# Swap by swap: designing a nanobody against ribosomal protein bS16

The target was small ribosomal subunit protein bS16 from Poriferisphaera corsica.

Target sequence: MVRLRLTRMGRTHSPYYRICAMDSRSARDSRAIEYLGQYDPCNKDEEKQINVNVERAQYWISVGAQPSETVASILKKAGVDPTPGKKA

Starting nanobody, numbered sequentially along the chain: EVQLVESGGGLVQPGGSLRLSCAASGYTSSIYSMGWYRQAPGKGREFVAAIYGSGSTSYADSVKGRFTISRDNSKNTVYLQMNSLRAEDTAVYYCAAYLRYSYGKRYWGQGTQVTVSS

Structure prediction before any mutation:
Amino acid sequence: MVRLRLTRMGRTHSPYYRICAMDSRSARDSRAIEYLGQYDPCNKDEEKQINVNVERAQYWISVGAQPSETVASILKKAGVDPTPGKKA
Amino acid sequence: EVQLVESGGGLVQPGGSLRLSCAASGYTSSIYSMGWYRQAPGKGREFVAAIYGSGSTSYADSVKGRFTISRDNSKNTVYLQMNSLRAEDTAVYYCAAYLRYSYGKRYWGQGTQVTVSS
């Protein structure tokens, strides 16, 4: 099963996240299958907090990938249906 | 460039209904999904509903079963049918549009006020 989740990036004083497709059976810290974008919650410009490749996110959703609750919220804000199995 | 114009807001009693409309103009062929957000006084803007390119829809938990988003297939207009309105639905309602290949950038309308008051 593939999950869509955040992976923490950057230094302690400047944290941000990558949005990743990952195999749910993989060990913690395993490599992502695909990087889908970034989430920068510290950015003062709300419109710059989310940068997601909507085409690739839609693909993973369409094949049944399960987004975490936080990634589902991000996808809704990017105009992507977060429901697993929904076609683009 | 896409421009969005909302209409249909107003004052209504609890339990009442309103239908919001959002008309898109400009480069509308590049729109791949549209949705509604709302912002109550002193609060952040929150997701309400979306309709995607496939025709599928999403709703915030707080409005499921009461609100219905729809789209006019021959026009670039989306609607939000709001039934069983409650005081906590009082907010400015904003239409949003997402363009193909925009990496999630949203275009916003000016907003329409909905007030639910007894």
């Amino acid at each position: 099963m593939v999950r869509l989740r955040l992976t923490r990036m950057g230094r302690t004083h400047s944290p941000y996240y990558r949005i990743c497709a990952m195999d749910s059976r993989s060990a913690r810290d395993s490599r992502a299958i695909e990087y889908l974008g970034q989430y920068d919650p510290c950015n003062k410009d709300e419109e710059k907090q989310i940068n997601v490749n909507v085409e690739r996110a839609q693909y993973w959703i369409s094949v049944g990938a399960q987004p975490s609750e936080t990634v589902a919220s991000i996808l809704k804000k990017a105009g992507v249906d977060p429901t697993p199995g929904k076609k683009a | 460039e896409v421009q969005l114009v909302e209409s249909g807001g107003g004052l209504v009693q609890p339990g009442g209904s309103l239908r919001l409309s959002c008309a898109a103009s400009g480069y509308t062929s590049s729109i791949y999904s549209m949705g509604w957000y709302r912002q109550a006084p002193g609060k952040g803007r929150e997701f309400v509903a979306a309709i995607y390119g496939s025709g599928s829809t999403s709703y915030a938990d707080s409005v499921k079963g009461r609100f219905t988003i729809s789209r006019d297939n021959s026009k670039n207009t989306v609607y939000l049918q709001m039934n069983s309105l409650r005081a906590e639905d009082t907010a400015v309602y904003y239409c949003a549009a997402y363009l193909r290949y925009s990496y999630g950038k949203r275009y916003w309308g000016q907003g329409t006020q909905v007030t639910v008051s007894s």

All structures and binding effects described here were computed rather than measured.

## Trial 1: R106Q

R106Q replaced a CDR3 arginine, whose contacts were unknown because the starting nanobody could not be placed reliably on the target. The swap was predicted to be deleterious and was dropped. The variant's placement was also uncertain, so no contact explained the result.

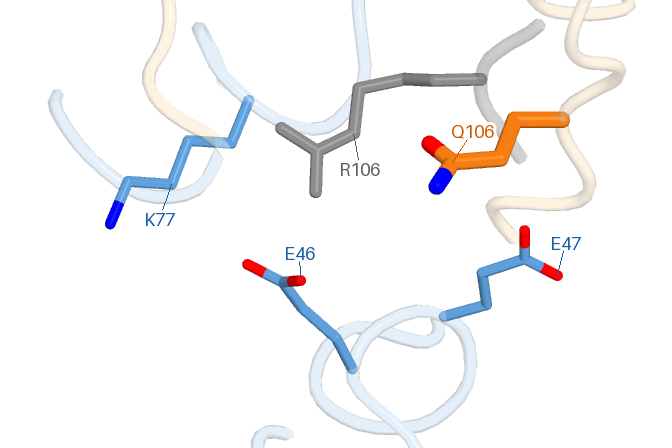
R106Q with target E46, E47 and K77, showing the old side chain in gray, the new one in orange and target residues in blue. Throughout, dashed lines are the polar contacts of just the one model drawn; a bond that most other predictions lack is treated as absent in the text.

## Trial 2: G53S and Y103D

G53S in CDR2 was paired with Y103D in CDR3, both at positions without known contacts. The pair was expected to enhance affinity and became the parent sequence, the base for further swaps. The nanobody now had a defined position: its S53 grazed target A88, while D103 lay against target N51 and made a backbone-to-backbone hydrogen bond with target V52. That bond may have anchored CDR3, though neither swap was tested alone.

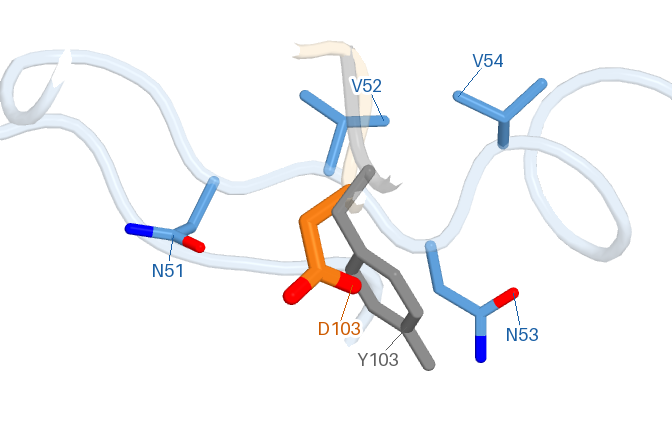
Y103D with target N51, V52, N53 and V54.

## Trial 3: Y52F and R100F

Y52F removed the hydroxyl from a CDR2 tyrosine resting on target G79, V80 and D81, and R100F replaced a CDR3 arginine that brushed target E55. The variant scored below the parent sequence. It had no dependable placement, and either the lost hydroxyl or the lost charge could have been responsible.

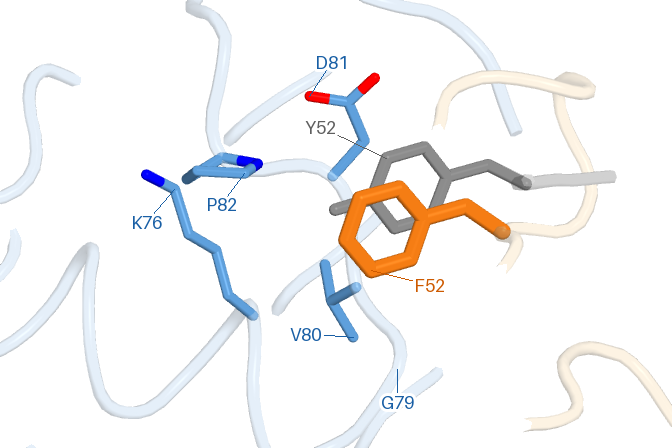
Y52F with target K76 and G79 through P82.

## Trial 4: Y101W and R106N

Y101W and R106N both altered CDR3. Y101 had leaned on target E55 and hydrogen-bonded to it through its own backbone, while R106 had formed a salt bridge with target E47. The pair was expected to reduce affinity. No reliable complex emerged. Asparagine cannot form a salt bridge, but the bulkier tryptophan may also have contributed.

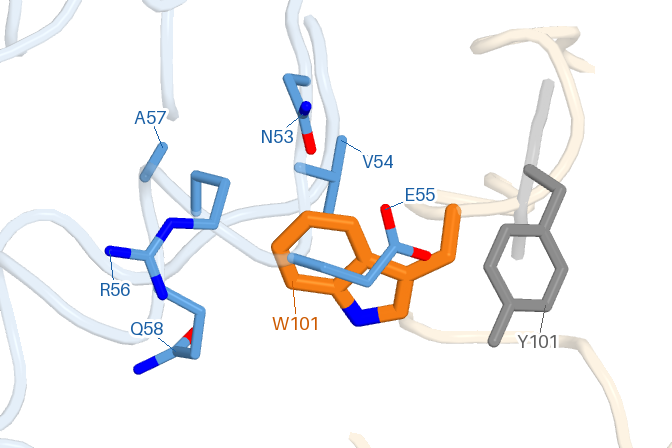
Y101W overlaid on the parent's pose, with target N53 through Q58.

## Trial 5: S53Y

S53Y put a large ring where the CDR2 serine had just reached target A88. The variant was predicted to bind worse. Its position became uncertain, perhaps because this site had little room for bulk.

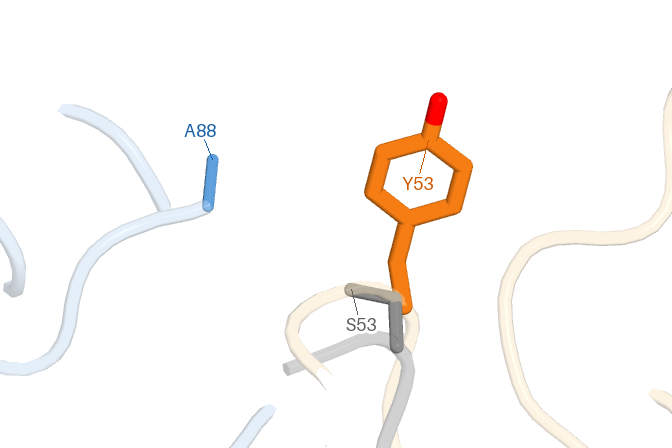
S53Y with target A88.

## Trial 6: S54T

S54T added a methyl group to a CDR2 serine that skimmed target K86, K87 and A88. It was predicted to be beneficial and joined the parent sequence. Threonine settled against target A88, suggesting that the methyl filled a small gap beside the end of the target chain.

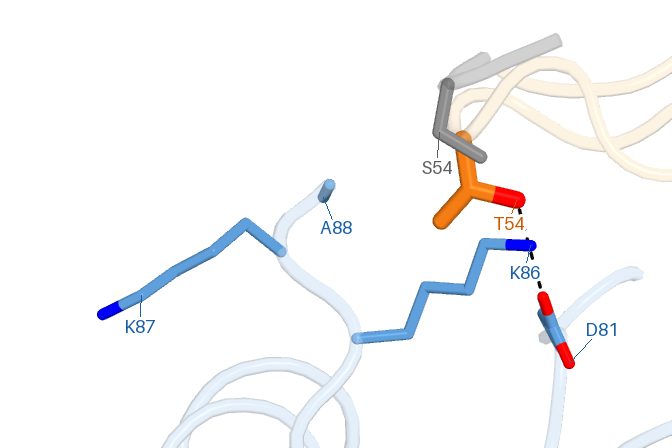
S54T with target D81, K86, K87 and A88.

## Trial 7: Y32E and R106K

Y32E replaced a CDR1 tyrosine that lay against target V54 and G79 and hydrogen-bonded to the backbone of target A78. R106K changed the partner of target E47. The variant was expected to be a weaker binder. Lysine kept the salt bridge, but E32 only grazed target Q58 and A88, and the nanobody shifted, losing its backbone bond to target V52. The missing ring seemed the likelier cause, though the swaps were not separated.

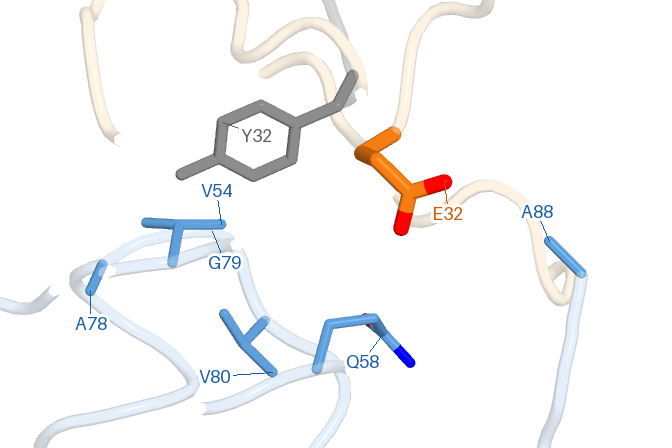
Y32E with target V54, Q58, A78, G79 and A88.

## Trial 8: Y32H

Y32H put a smaller, more polar ring where tyrosine had met target V54, A78 and G79. It scored far below the parent sequence. The nanobody could no longer be placed with confidence; histidine probably lacked the reach and nonpolar surface to stand in for tyrosine.

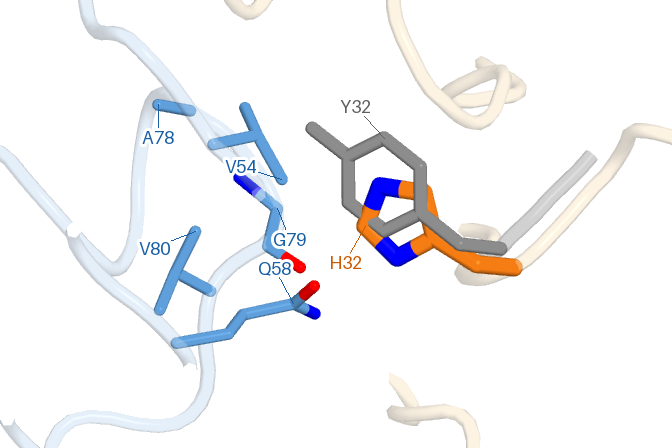
Y32H with target V54, Q58 and A78 through V80.

## Trial 9: Y98R

Y98R replaced a CDR3 tyrosine that covered target K77, A78 and G79 and hydrogen-bonded to the K77 backbone. The swap was predicted to be roughly neutral and was not kept. Arginine lay along target V54, A78 and G79 and bonded to the A78 backbone, while binder Y32 moved from those residues to target Q58, V80 and D81. Gains and losses in the shifted pose apparently balanced.

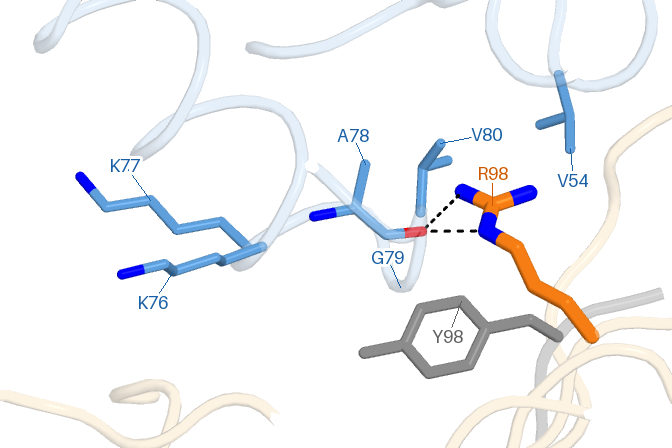
Y98R with target V54 and K76 through V80.

## Trial 10: S56N

S56N lengthened a CDR2 side chain that hydrogen-bonded to target D81. The variant was predicted to bind worse. Asparagine bonded to target N51 instead, and the nanobody moved, losing the bond from its Y32 to target A78. The new contact seemingly did not repay the disruption.

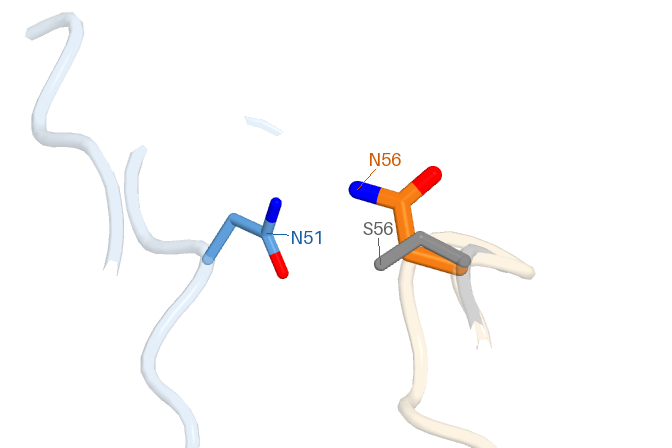
S56N with target N51, the parent overlaid on the new pose.

## Trial 11: Y52D and G104P

Y52D replaced the ring on target G79, V80 and D81, and G104P replaced a CDR3 glycine in light contact with target V52, V54, K77 and A78. Together they were expected to reduce affinity greatly. No trustworthy pose remained. Aspartate may have repelled target D81, or proline may have distorted the loop.

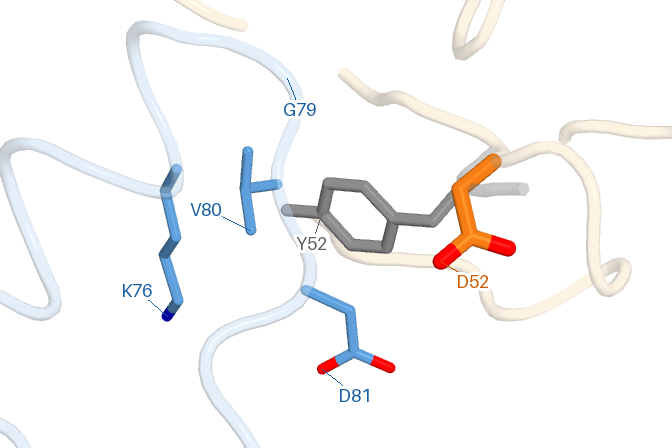
Y52D overlaid on the parent's pose, with target K76, G79, V80 and D81.

## Trial 12: Y32A and G104S

Y32A removed the ring from target V54, A78 and G79, while G104S added a small side chain near target V52. The pair was predicted to be deleterious. A32 held no consistent contact, although S104 hydrogen-bonded to target N51 and the V52 backbone. Binder Y101 also lost its bond to target E55, so the new bonds were apparently outweighed.

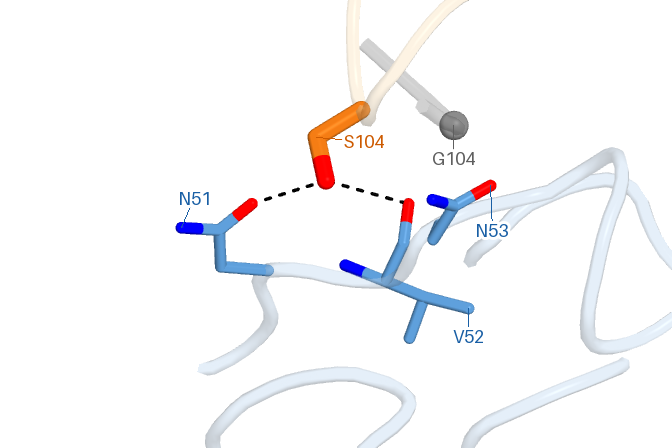
G104S with target N51, V52 and N53, the parent overlaid on the new pose.

## Trial 13: D103R

D103R reversed the charge of the CDR3 residue that touched target N51 and paired with the target V52 backbone. The variant was expected to be a stronger binder and became the parent sequence. Arginine kept the backbone bond, stretched along target N51, V52 and N53, and hydrogen-bonded to N51. No salt bridge appeared, so reach and hydrogen bonding may have mattered more than charge.

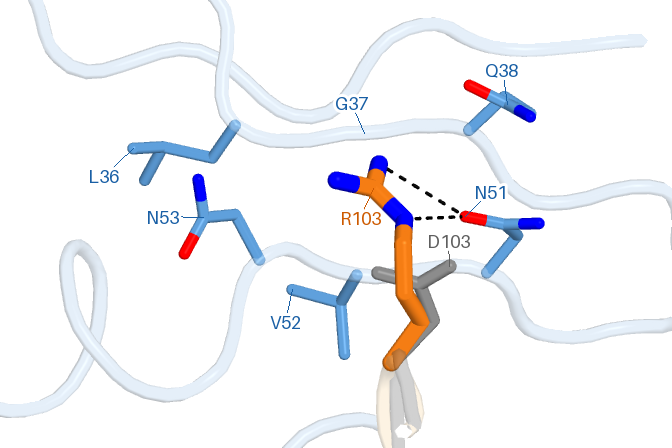
D103R with target L36 through Q38 and N51 through N53.

## Trial 14: G104N

G104N placed an amide where glycine had sat close to target V52, V54, K77 and A78. The variant was predicted to bind far worse. Asparagine hydrogen-bonded to target N51, but binder Y32 lost its hold on target V54 and A78, and binder Y98 no longer rested on target K77. Glycine's small size or flexibility probably let the loops seat together.

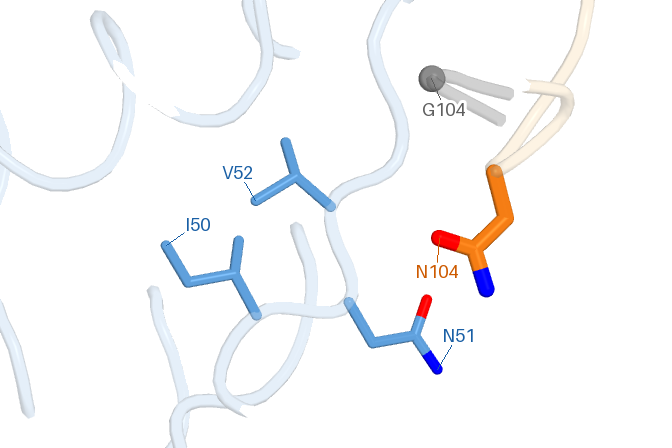
G104N with target I50, N51 and V52, the parent overlaid on the new pose.

## Trial 15: Y52R and S53M

Y52R and S53M put long side chains into CDR2, where Y52 had covered target G79 through D81 and S53 had brushed target Q58 and A88. The variant scored far below the parent sequence. It lacked a credible placement, which could have reflected the missing ring, crowding at binder position 53, or both.

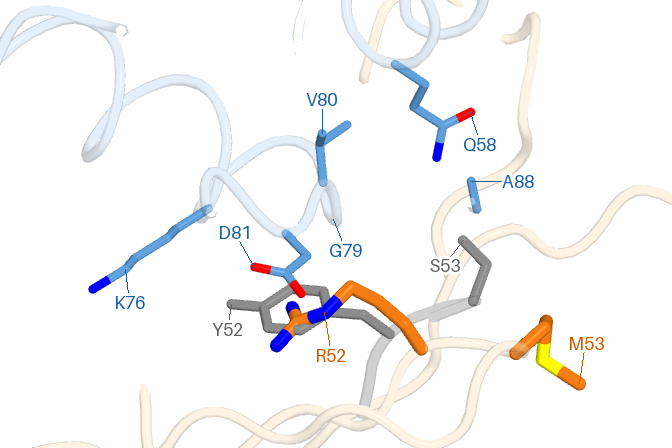
Y52R and S53M overlaid on the parent's pose, with target Q58, G79 through D81 and A88.

## Trial 16: Y32L

Y32L substituted a branched hydrocarbon for the tyrosine on target V54, A78 and G79. It was predicted to be strongly deleterious. Leucine made only glancing contact with target V54 and A88, and binder R103 let go of target N51. Hydrophobicity alone seemed insufficient without tyrosine's flat ring and hydroxyl.

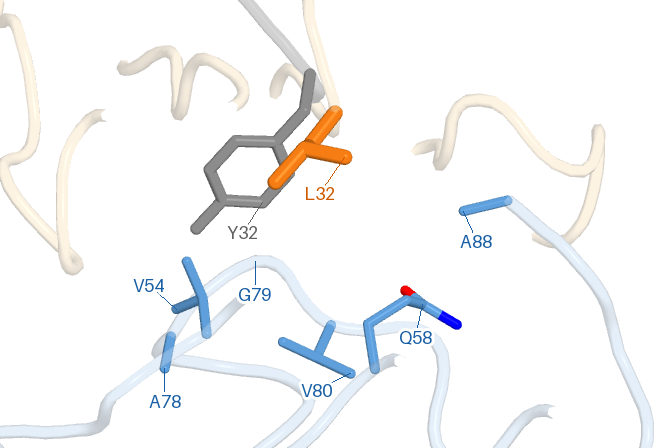
Y32L with target V54, Q58, A78, G79 and A88.

## Trial 17: S56G

S56G removed the CDR2 side chain that hydrogen-bonded to target D81. The swap was expected to enhance affinity and entered the parent sequence. Glycine scarcely reached target D81 and K86, but binder Y52 gained contact with target P82, and binder T54 with target K87. Giving up a hydrogen bond may have let the loop fit more closely.

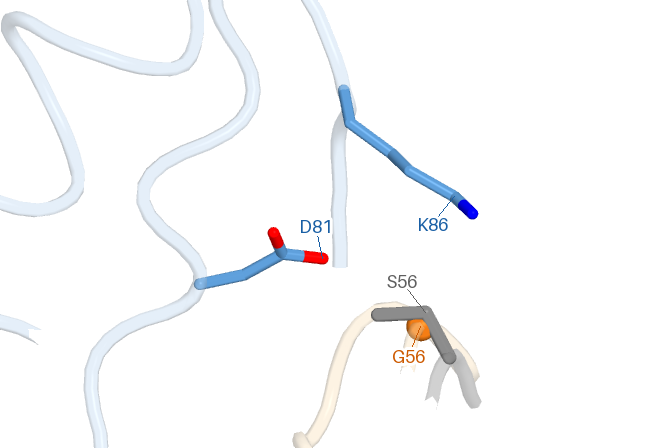
S56G with target D81 and K86.

## Trial 18: Y98P

Y98P put proline in place of the CDR3 tyrosine spanning target K77 through G79. The variant was expected to be a much weaker binder. Proline only brushed target A78 and G79, and binder Y32 and Y101 lost their hydrogen bonds to the target. Unlike arginine, proline offered neither length nor a hydrogen-bond donor, which may explain the difference.

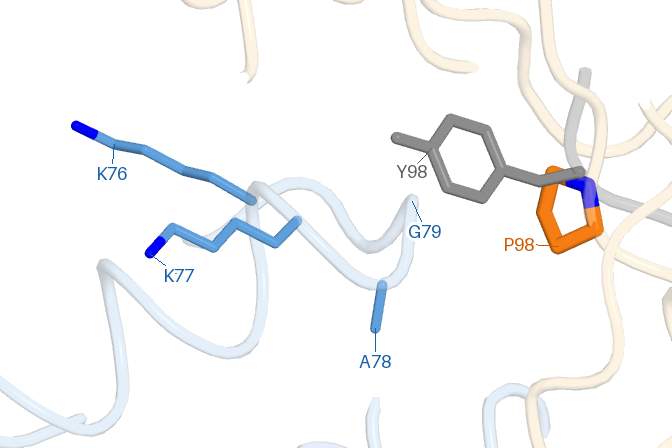
Y98P with target K76 through G79.

## Trial 19: Y52N

Y52N exchanged the ring lying across target G79 through P82 for a short amide. The variant was predicted to bind far worse. Asparagine retained only target G79, the pose shifted, and binder S33 lost its hydrogen bond to that glycine's backbone. The broad ring had likely helped hold the nanobody in register.

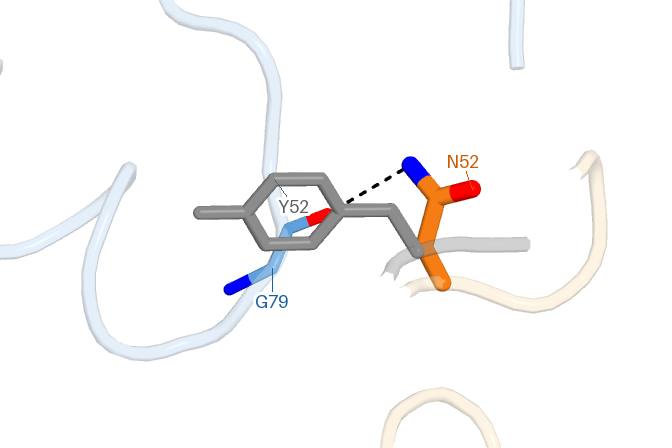
Y52N with target G79, the parent overlaid on the new pose.

## What this target wants from a binder

The best design came from trial 17 and carried G53S, S54T, S56G and Y103R, the last by way of aspartate. It was predicted to bind far better than the start, with a confidently modelled interface.

Final sequence: EVQLVESGGGLVQPGGSLRLSCAASGYTSSIYSMGWYRQAPGKGREFVAAIYSTGGTSYADSVKGRFTISRDNSKNTVYLQMNSLRAEDTAVYYCAAYLRYSRGKRYWGQGTQVTVSS

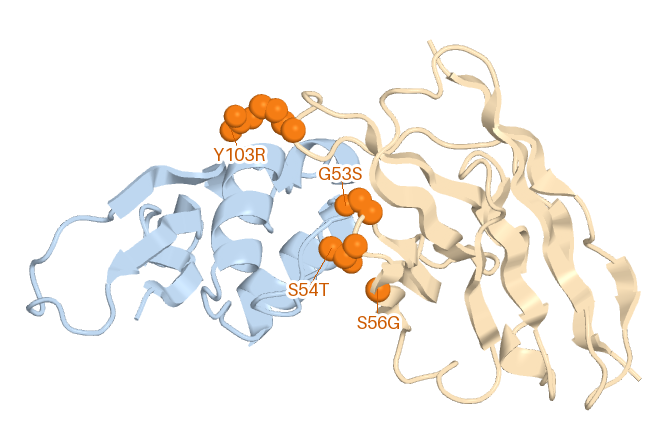
The final complex, with the target in pale blue, the binder in pale orange and side chains that differ from the start as orange spheres.

The predictions favored binder tyrosines at 32, 52 and 98, covering the target stretch from K77 to P82. Binder Y32, S33 and Y98 hydrogen-bonded to its backbone, with S58 resting on neighboring target K76. Every variant lacking Y32 or Y52 scored below its parent, whereas position 98 tolerated arginine, another long hydrogen-bond donor.

In CDR3, they favored arginine at 103, lying along target N51 to N53 with its backbone paired to V52, followed by glycine at 104. Binder Y101 held target E55, while R106 and framework W108 engaged target E47 through a salt bridge and a hydrogen bond. In CDR2, compact residues fared best: serine at 53, glycine at 56, and threonine at 54, which bonded to target D81 and nestled against target K86 to A88.

The predictions argued against bulk at binder positions 53 and 56, proline at 98, replacing glycine at 104, and removing the charge at 106. They also disfavored new hydrogen bonds that came at the cost of the tyrosines' fit against the target.